# Reshaping an antibody against a copper chaperone

A lone glutamate is the only acidic residue in a largely helical site on the target, a copper chaperone from a Xanthomonadaceae bacterium. The binder is an antibody Fv. Every structure here is computed, and every binding outcome is estimated from those structures rather than measured.

Target sequence: MEFHIDLASQAVNLEKVEQALRAIDPAALVDLDQDGRTLRIAAGLAAPELQGLLQATGLSLATGQVMQQPSVCCGGCGG

Starting binder: VH: EVQLQQSGAELVRPGSSVKISCKGSGYIFTRRVMNWVKQRPGQGLEWIGQIFPLVDEANYNGKFKGKATLTADKSSSTAYMQLSSLTSEDSAVYFCASSFYGEDKTEYFWGQGTSVTVSS VL: DIVLTQSPASLTVSLGQRATISCRASESVYGFDDNYLHWYQQKPGQPPKLLIYRASNLESGIPARFSGSGSRTDFTLTINPVEADDVATYYCQQDLELPVTFGGGTKLEIK

Modelled complex:
């Protein structure tokens, strides 16, 4: 599954997010988009679990900031 | 086979603290989220919080912020919960539960429970 | 916080009958194309045991006489037919949003 997270000017501890994600899914990919405002994640976990993980690493997330993508390629494929 | 072994029953005085443990085996400890759940006698279940063991970071139910502290020791595959400033309201059975959520299903494995009794 | 309200609080049925347990959420538990509501059975002195996940999916090893239905805010656990081994307390639980919350429980007895 692919997820886009609107960071809304929050700083992200990318290393910690990546560590936590890859502990659960070793094939997980984590990336900031070109303007550093959107965190892009490809991982095999449910969206509520991803929300919990991101909150545990220090992000403040409101409903709607985590967007599950409908089976399209992320950034590298034009999405 | 996944197993969660919790520490033994605790009898403690009001105002003190207690730390209970939950040792996981039969799986890679850092690949699962450890949850803690409270159950008072004759009452329902309350989620206390969860910890991500690799990064030692936790989310808490606001009701338990300041009461519960969750930690994990990945080298011993053990999660801990410390309860502080104990009162009679903290007398309960406390469960750990390891959760894994794959793309198609969620797996939950529960410890046997740890009884905490707060009495004067 | 999403409050889950179960009804009835207790239920007495005869062996072989149908038992129906309701769970109502104060806010929708539908998100990310699914309902994040689960059903547990708990017998005295034991931890809870998962029966149904995401509203209607039967957990591995759970008898087919257990089934779940509903969506968004209204959910039902059905036991048909009820057997002696089903004497327990049943809880619904949501994990769409933190904090994770449980229903108040429904105690099933056999007369």
């Amino acid at each position: 599954m692919e997820f886009h997270i609107d960071l809304a000017s929050q700083a992200v501890n990318l290393e910690k997010v990546e560590q936590a994600l890859r502990a659960i899914d070793p094939a997980a990919l984590v990336d900031l988009d070109q303007d550093g405002r959107t965190l892009r994640i490809a991982a095999g976990l449910a969206a509520p679990e991803l929300q919990g993980l991101l909150q545990a690493t220090g992000l403040s997330l409101a409903t709607g900031q985590v967007m599950q993508q409908p089976s399209v390629c992320c950034g590298g494929c034009g999405g | 086979e996944v197993q969660l072994q919790q520490s033994g029953a605790e009898l403690v005085r009001p105002g003190s603290s207690v730390k209970i443990s939950c040792k996981g085996s039969g799986y890679i400890f850092t690949r699962r989220v450890m949850n803690w759940v409270k159950q008072r006698p004759g009452q329902g279940l309350e989620w206390i919080g969860q910890i991500f063991p690799l990064v030692d970071e936790a989310n808490y139910n606001g009701k338990f912020k300041g009461k519960a502290t969750l930690t994990a020791d990945k080298s011993s595959s053990t999660a801990y919960m410390q309860l502080s400033s104990l009162t009679s309201e903290d007398s309960a059975v406390y469960f750990c539960a390891s959760s894994f959520y794959g793309e198609d299903k969620t797996e939950y494995f529960w410890g046997q429970g740890t009884s905490v009794t707060v009495s004067s | 916080d999403i409050v889950l309200t179960q009804s009835p609080a207790s239920l007495t049925v005869s062996l072989g009958q149908r038992a129906t347990i309701s769970c109502r959420a104060s806010e929708s538990v539908y998100g990310f194309d699914d309902n994040y509501l689960h059903w547990y059975q708990q017998k005295p002195g034991q931890p809870p045991k998962l029966l149904i996940y995401r509203a209607s999916n039967l957990e591995s090893g759970i008898p087919a006489r257990f089934s779940g239905s509903g969506s968004r805010t209204d959910f039902t656990l059905t036991i048909n037919p009820v057997e002696a081994d089903d004497v327990a307390t049943y809880y619904c639980q949501q994990d769409l949003e933190l904090p994770v919350t449980f229903g108040g429980g429904t105690k099933l007895e056999i007369k």

H: and L: mark the binder's heavy and light chains, and unprefixed residues belong to the target. Numbering is sequential along each chain. Each step modifies the baseline, the best design so far.

## Step 1: H:Val33Tyr

H:Val33, in CDR-H1, grazes the site's glutamate, Glu49. Is this binder improved by H:Val33Tyr?

Prediction: It appears not; modelled binding worsens sharply, and the baseline stays. No reliable pose emerges, so a lack of room for tyrosine is only a guess.

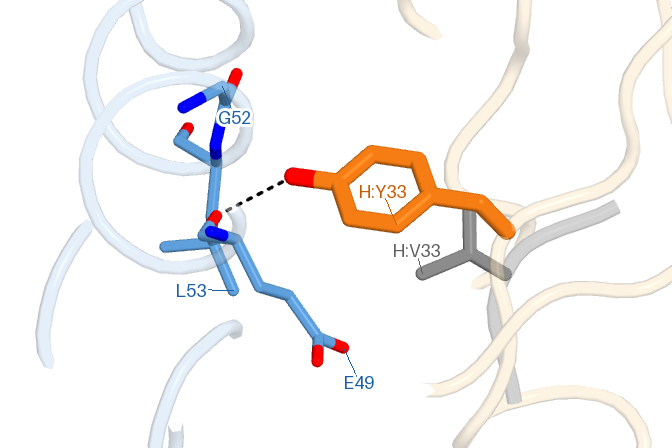
H:Val33Tyr beside Glu49, Gly52 and Leu53, with the old side chain gray, the new one orange and target residues blue. Throughout, dashed lines are the polar contacts of just the one model drawn; the text counts only contacts that most of the models share.

## Step 2: H:Phe52Tyr and L:Tyr36Phe

H:Phe52 (CDR-H2) rests against Ile24, Gly52, Leu53 and Ala56, and L:Tyr36 (CDR-L1) against Pro48. Should the variant with H:Phe52Tyr and L:Tyr36Phe bind worse than the baseline?

Prediction: No, it is expected to bind about the same, and the baseline stays. Both rings keep their partners, and H:Tyr52 adds a hydrogen bond to the Leu53 backbone. The rings probably matter more than their hydroxyls.

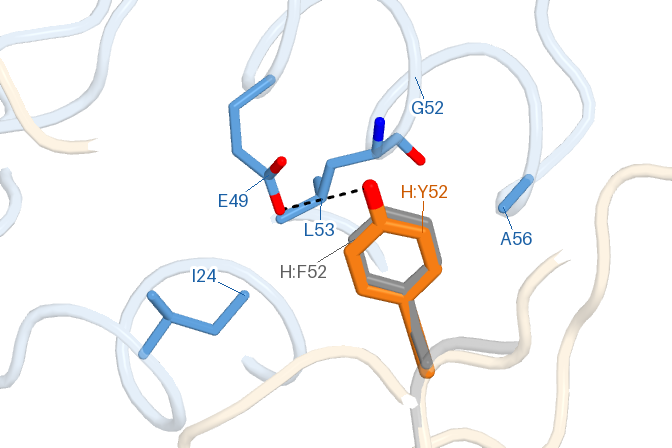
H:Phe52Tyr with Ile24, Gly52, Leu53 and Ala56.

## Step 3: H:Glu57Leu and H:Glu103Pro

H:Glu57 (CDR-H2) touches Ala56 and forms a salt bridge with Lys16, while H:Glu103 (CDR-H3) brushes Met1 and Gly44. What do H:Glu57Leu and H:Glu103Pro do to binding?

Prediction: They strengthen modelled binding, and both join the baseline. H:Leu57 lies against Ala56 and Thr57, while H:Pro103 has no lasting contact. Nonpolar packing may outweigh the lost salt bridge, or proline may steady its loop; the effects cannot be separated.

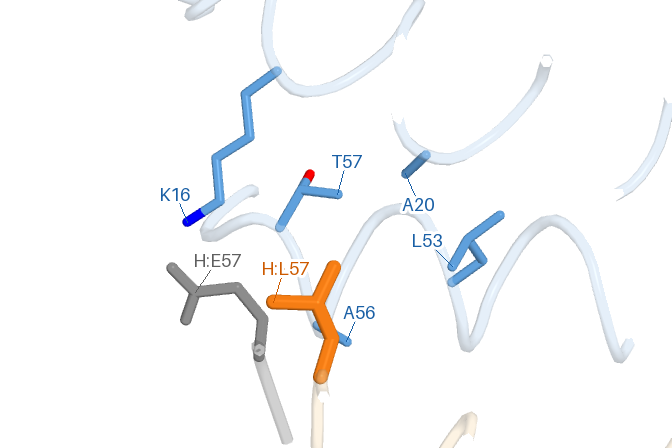
H:Glu57Leu with Lys16, Ala56 and Thr57.

## Step 4: H:Leu54Pro and L:Tyr36Phe

H:Leu54 (CDR-H2) contacts Ala23 and Ile24, and L:Tyr36 contacts Pro48. Does binding survive H:Leu54Pro and L:Tyr36Phe intact?

Prediction: No, it is expected to weaken greatly, and neither is kept. The binder shifts, H:Pro54 retains only Ala23, and L:Phe36 leaves Pro48. Since the light-chain replacement is tolerated in step 2, proline's constraint on the backbone is the likelier cause.

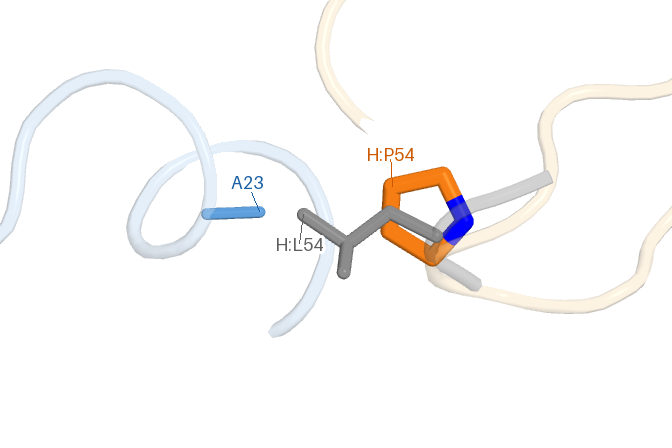
H:Leu54Pro beside Ala23.

## Step 5: H:Ser99Ile and L:Phe32Leu

H:Ser99 (CDR-H3) has no regular target partner, whereas L:Phe32 (CDR-L1) covers Ala47, Pro48 and Val66. Is this binder improved by H:Ser99Ile and L:Phe32Leu?

Prediction: It appears not; computed binding is far worse, and both are discarded. The pose changes, with L:Leu32 meeting Asp6 and H:Ile99 still unengaged. Losing the flat ring may unseat the light chain, or isoleucine may disturb CDR-H3.

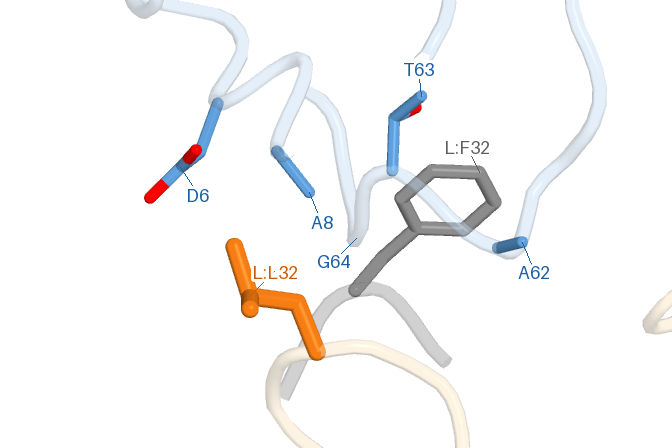
L:Phe32Leu with Asp6, Ala8 and Thr63.

## Step 6: H:Leu54Ser and H:Ala58Gly

In CDR-H2, H:Leu54 leans on Ala23 and Ile24, and H:Ala58 just reaches Ala56. Should the variant with H:Leu54Ser and H:Ala58Gly bind worse than the baseline?

Prediction: No, it is expected to bind better, and both carry forward. H:Ser54 hydrogen-bonds to Gln19 through its own backbone, H:Gly58 still skims Ala56, and H:Arg31 picks up Ile24. Smaller residues may let the loop settle against the helix.

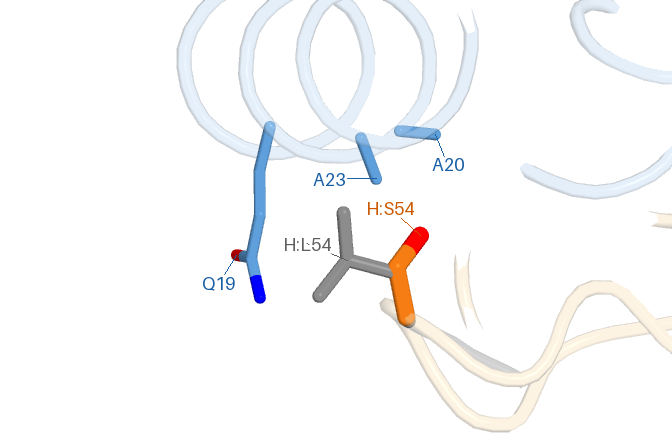
H:Leu54Ser with Gln19, Ala20 and Ala23.

## Step 7: H:Leu57Tyr and L:Phe32Tyr

H:Leu57 touches Ala56 and Thr57, while L:Phe32 spans Ala47, Pro48, Val66 and Gln68. What do H:Leu57Tyr and L:Phe32Tyr do to binding?

Prediction: They greatly weaken modelled binding, and the baseline stands. L:Tyr32 hydrogen-bonds to Gln51 and the Val66 backbone but no longer packs against Val66 or Gln68. H:Tyr57 trades Thr57 for Lys16, and H:Ser54 loses its bond to Gln19. The new bonds apparently cannot repay the disturbed fit, though either replacement could be responsible.

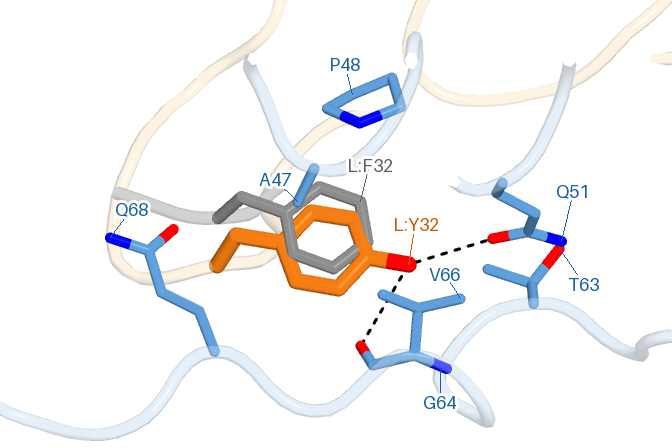
L:Phe32Tyr with Ala47, Pro48, Gln51 and Val66.

## Step 8: L:Leu96Gly

L:Leu96 (CDR-L3) only skims Pro48 and Gln51. Does binding survive L:Leu96Gly intact?

Prediction: No, computed binding weakens greatly, so leucine stays. The glycine backbone bonds to Gln51, but H:Ser54 and H:Val55 lose Gln19, and H:Val55 also loses Lys16. Leucine may support the loop shape that positions the whole binder.

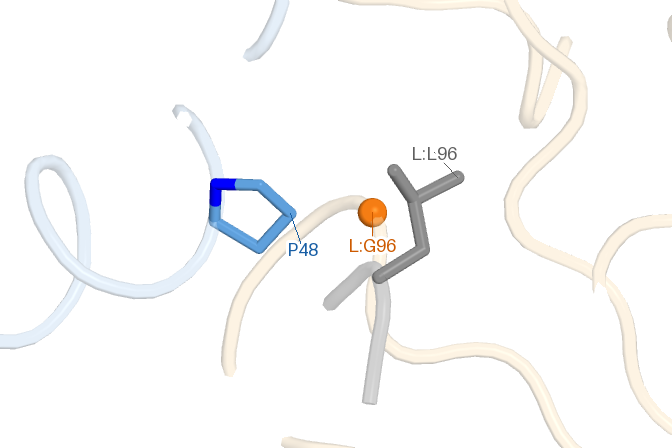
L:Leu96Gly beside Pro48.

## Step 9: H:Phe52Gln and L:Leu96Phe

H:Phe52 sits on Gly52, Leu53 and Ala56, and L:Leu96 brushes Pro48 and Gln51. Is this binder improved by H:Phe52Gln and L:Leu96Phe?

Prediction: It appears not; modelled binding is far worse, and neither is kept. The binder cannot be placed reliably, so contacts offer no explanation. Polar glutamine may suit the nonpolar patch poorly, or phenylalanine may crowd CDR-L3.

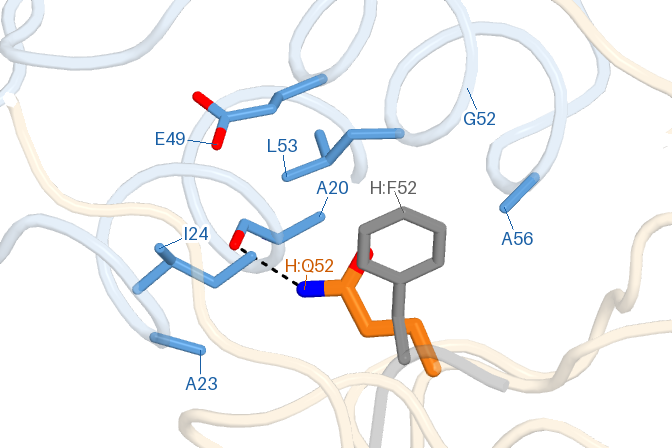
H:Phe52Gln with Gly52, Leu53 and Ala56.

## Step 10: H:Asn59Tyr

H:Asn59 (CDR-H2) hydrogen-bonds to the backbones of Gly52 and Ala56 and lies against Gln55 and Ala56. Should the H:Asn59Tyr variant bind worse than the baseline?

Prediction: Yes, it is expected to bind worse, so asparagine stays. Tyrosine keeps the packing but loses the hydrogen bonds, suggesting that the short amide's fit to the target backbone matters.

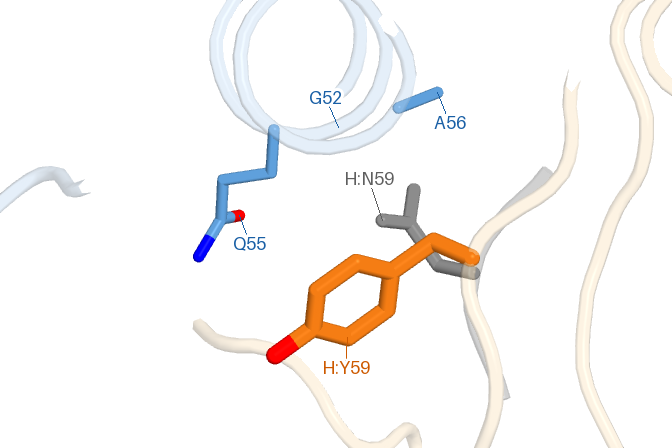
H:Asn59Tyr with Gly52, Gln55 and Ala56.

## Step 11: H:Leu57Ser and H:Phe100Pro

H:Leu57 meets Ala56 and Thr57, and H:Phe100 (CDR-H3) meets Ile24. What do H:Leu57Ser and H:Phe100Pro do to binding?

Prediction: They sharply weaken computed binding, and both are dropped. H:Ser57 bonds to the Ala56 backbone, but H:Asn59 loses its own bond there. H:Pro100 merely grazes Glu49, whose bond to the H:Tyr101 backbone disappears. Lost hydrophobic packing in either loop could explain the decline.

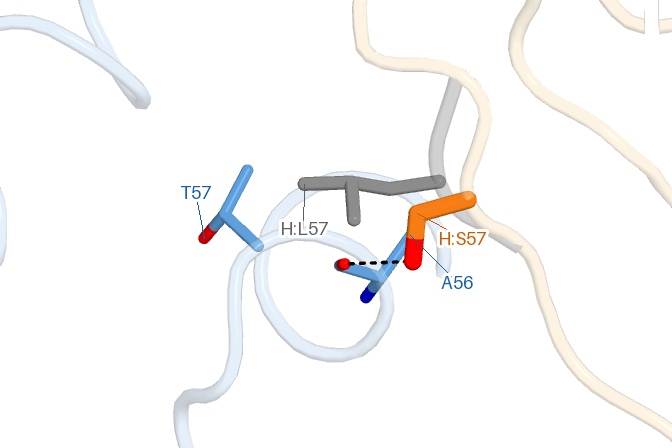
H:Leu57Ser with Ala56 and Thr57.

## Step 12: H:Phe52Arg and H:Phe100Leu

H:Phe52 covers Gly52, Leu53 and Ala56, while H:Phe100 rests on Ile24. Does binding survive H:Phe52Arg and H:Phe100Leu intact?

Prediction: No, it is expected to weaken greatly, and the baseline stands. H:Arg52 touches Leu53 and engages Glu49 through a salt bridge and a bond to its backbone. H:Leu100 hardly reaches Ile24, which H:Arg31 also loses. Charge pairing seems a poor substitute for aromatic packing here.

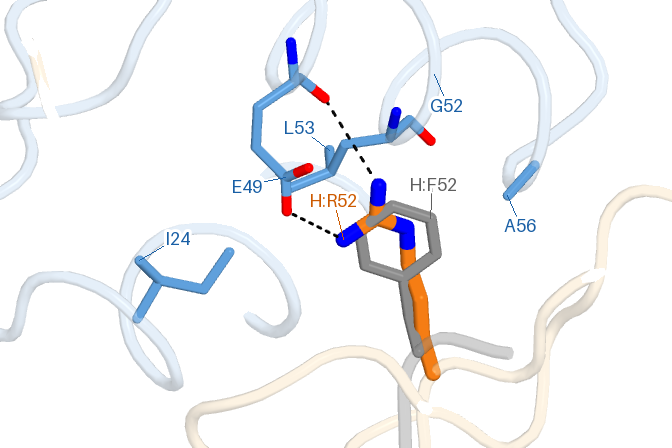
H:Phe52Arg with Ile24, Glu49 and Leu53.

## Step 13: H:Tyr101Asn

H:Tyr101 (CDR-H3) lies against Glu49, and its backbone hydrogen-bonds to Glu49 and the Ala46 backbone. Is this binder improved by H:Tyr101Asn?

Prediction: It appears so; modelled binding improves, and the replacement joins the baseline. Asparagine preserves those contacts. H:Phe100 gains Leu45 and Glu49, and L:Tyr36 gains Ala46, although L:Phe32 loses Val66. Backbone bonds need no ring, and a smaller side chain may let its neighbours approach.

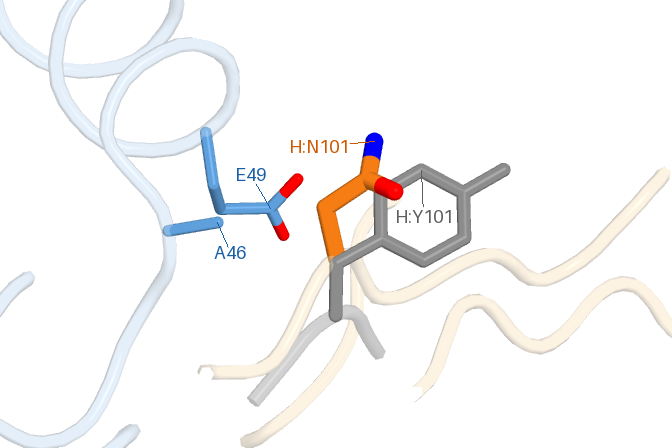
H:Tyr101Asn with Ala46 and Glu49.

## Step 14: H:Asn59Phe

H:Asn59 still touches Gln55 and Ala56 and bonds to the Gly52 and Ala56 backbones. Should the H:Asn59Phe variant bind worse than the baseline?

Prediction: Yes, far worse in the model, so it is discarded. Phenylalanine touches only Gln55, and L:Tyr36 loses Ala46. As with tyrosine, the missing amide hydrogen bonds are the likely cost.

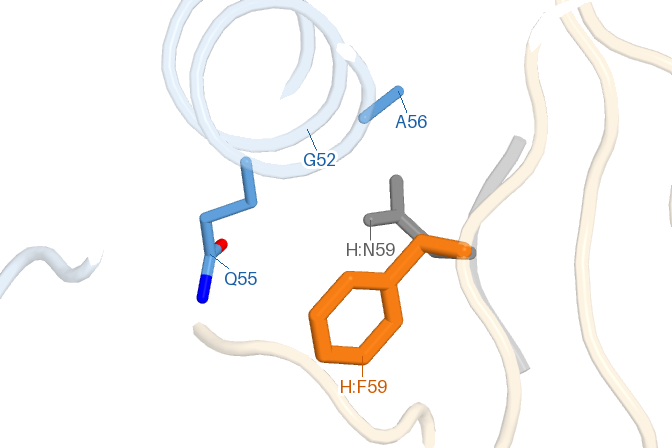
H:Asn59Phe with Gly52, Gln55 and Ala56.

## Step 15: H:Arg31Leu and L:Asp95Gly

H:Arg31 (CDR-H1) leans on Ile24, and L:Asp95 (CDR-L3) lightly touches Pro48. What do H:Arg31Leu and L:Asp95Gly do to binding?

Prediction: They greatly weaken computed binding, and neither is kept. Without a dependable pose, the cause remains open. Arginine's reach may matter, or glycine may loosen CDR-L3.

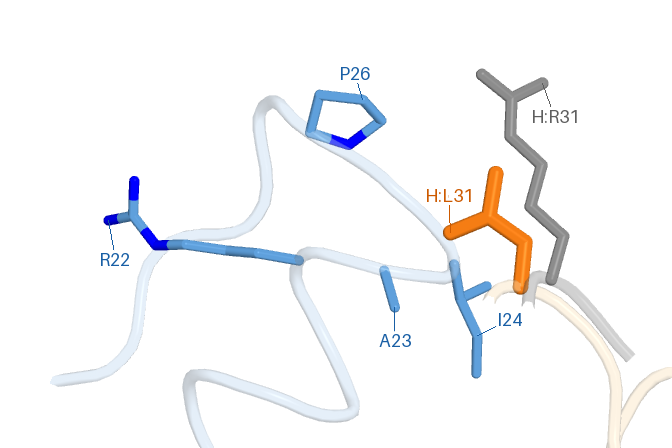
H:Arg31Leu, laid onto the baseline's pose, with Arg22, Ala23, Ile24 and Pro26.

## What this target wants

The best design comes from step 13 and is predicted to bind far better than the start. It carries H:Leu54Ser, H:Glu57Leu, H:Ala58Gly, H:Tyr101Asn and H:Glu103Pro.

Final binder: VH: EVQLQQSGAELVRPGSSVKISCKGSGYIFTRRVMNWVKQRPGQGLEWIGQIFPSVDLGNYNGKFKGKATLTADKSSSTAYMQLSSLTSEDSAVYFCASSFNGPDKTEYFWGQGTSVTVSS VL: DIVLTQSPASLTVSLGQRATISCRASESVYGFDDNYLHWYQQKPGQPPKLLIYRASNLESGIPARFSGSGSRTDFTLTINPVEADDVATYYCQQDLELPVTFGGGTKLEIK

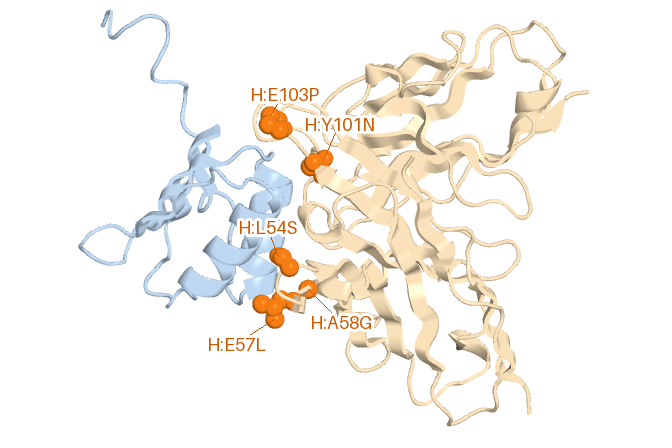
The final complex, with the target pale blue, the binder pale orange and the changed side chains as orange spheres.

The predictions favor aromatic rings on the target's nonpolar patches: H:Phe52 over Gly52, Leu53 and Ala56, H:Phe100 against Ile24 and Leu45, and L:Phe32 and L:Tyr36 around Pro48. They also favor a medium-sized hydrophobic residue, H:Leu57, beside Ala56 and Thr57, small residues at H:Ser54 and H:Gly58, and H:Pro103 near Met1, Gly44 and Leu45. These preferences are tentative because they come from paired replacements.

Single replacements give firmer support to the amide of H:Asn59, which bonds to the target backbone, and to the compact H:Asn101, whose backbone meets Ala46 and Glu49. They also favor keeping the aliphatic H:Val33 and L:Leu96 despite their faint contacts.

The predictions disfavor rings in place of H:Val33 or H:Asn59, glycine in place of L:Leu96, and probably proline in place of H:Ser54. They likewise argue against giving up established packing for a new hydrogen bond or salt bridge, even one to Glu49.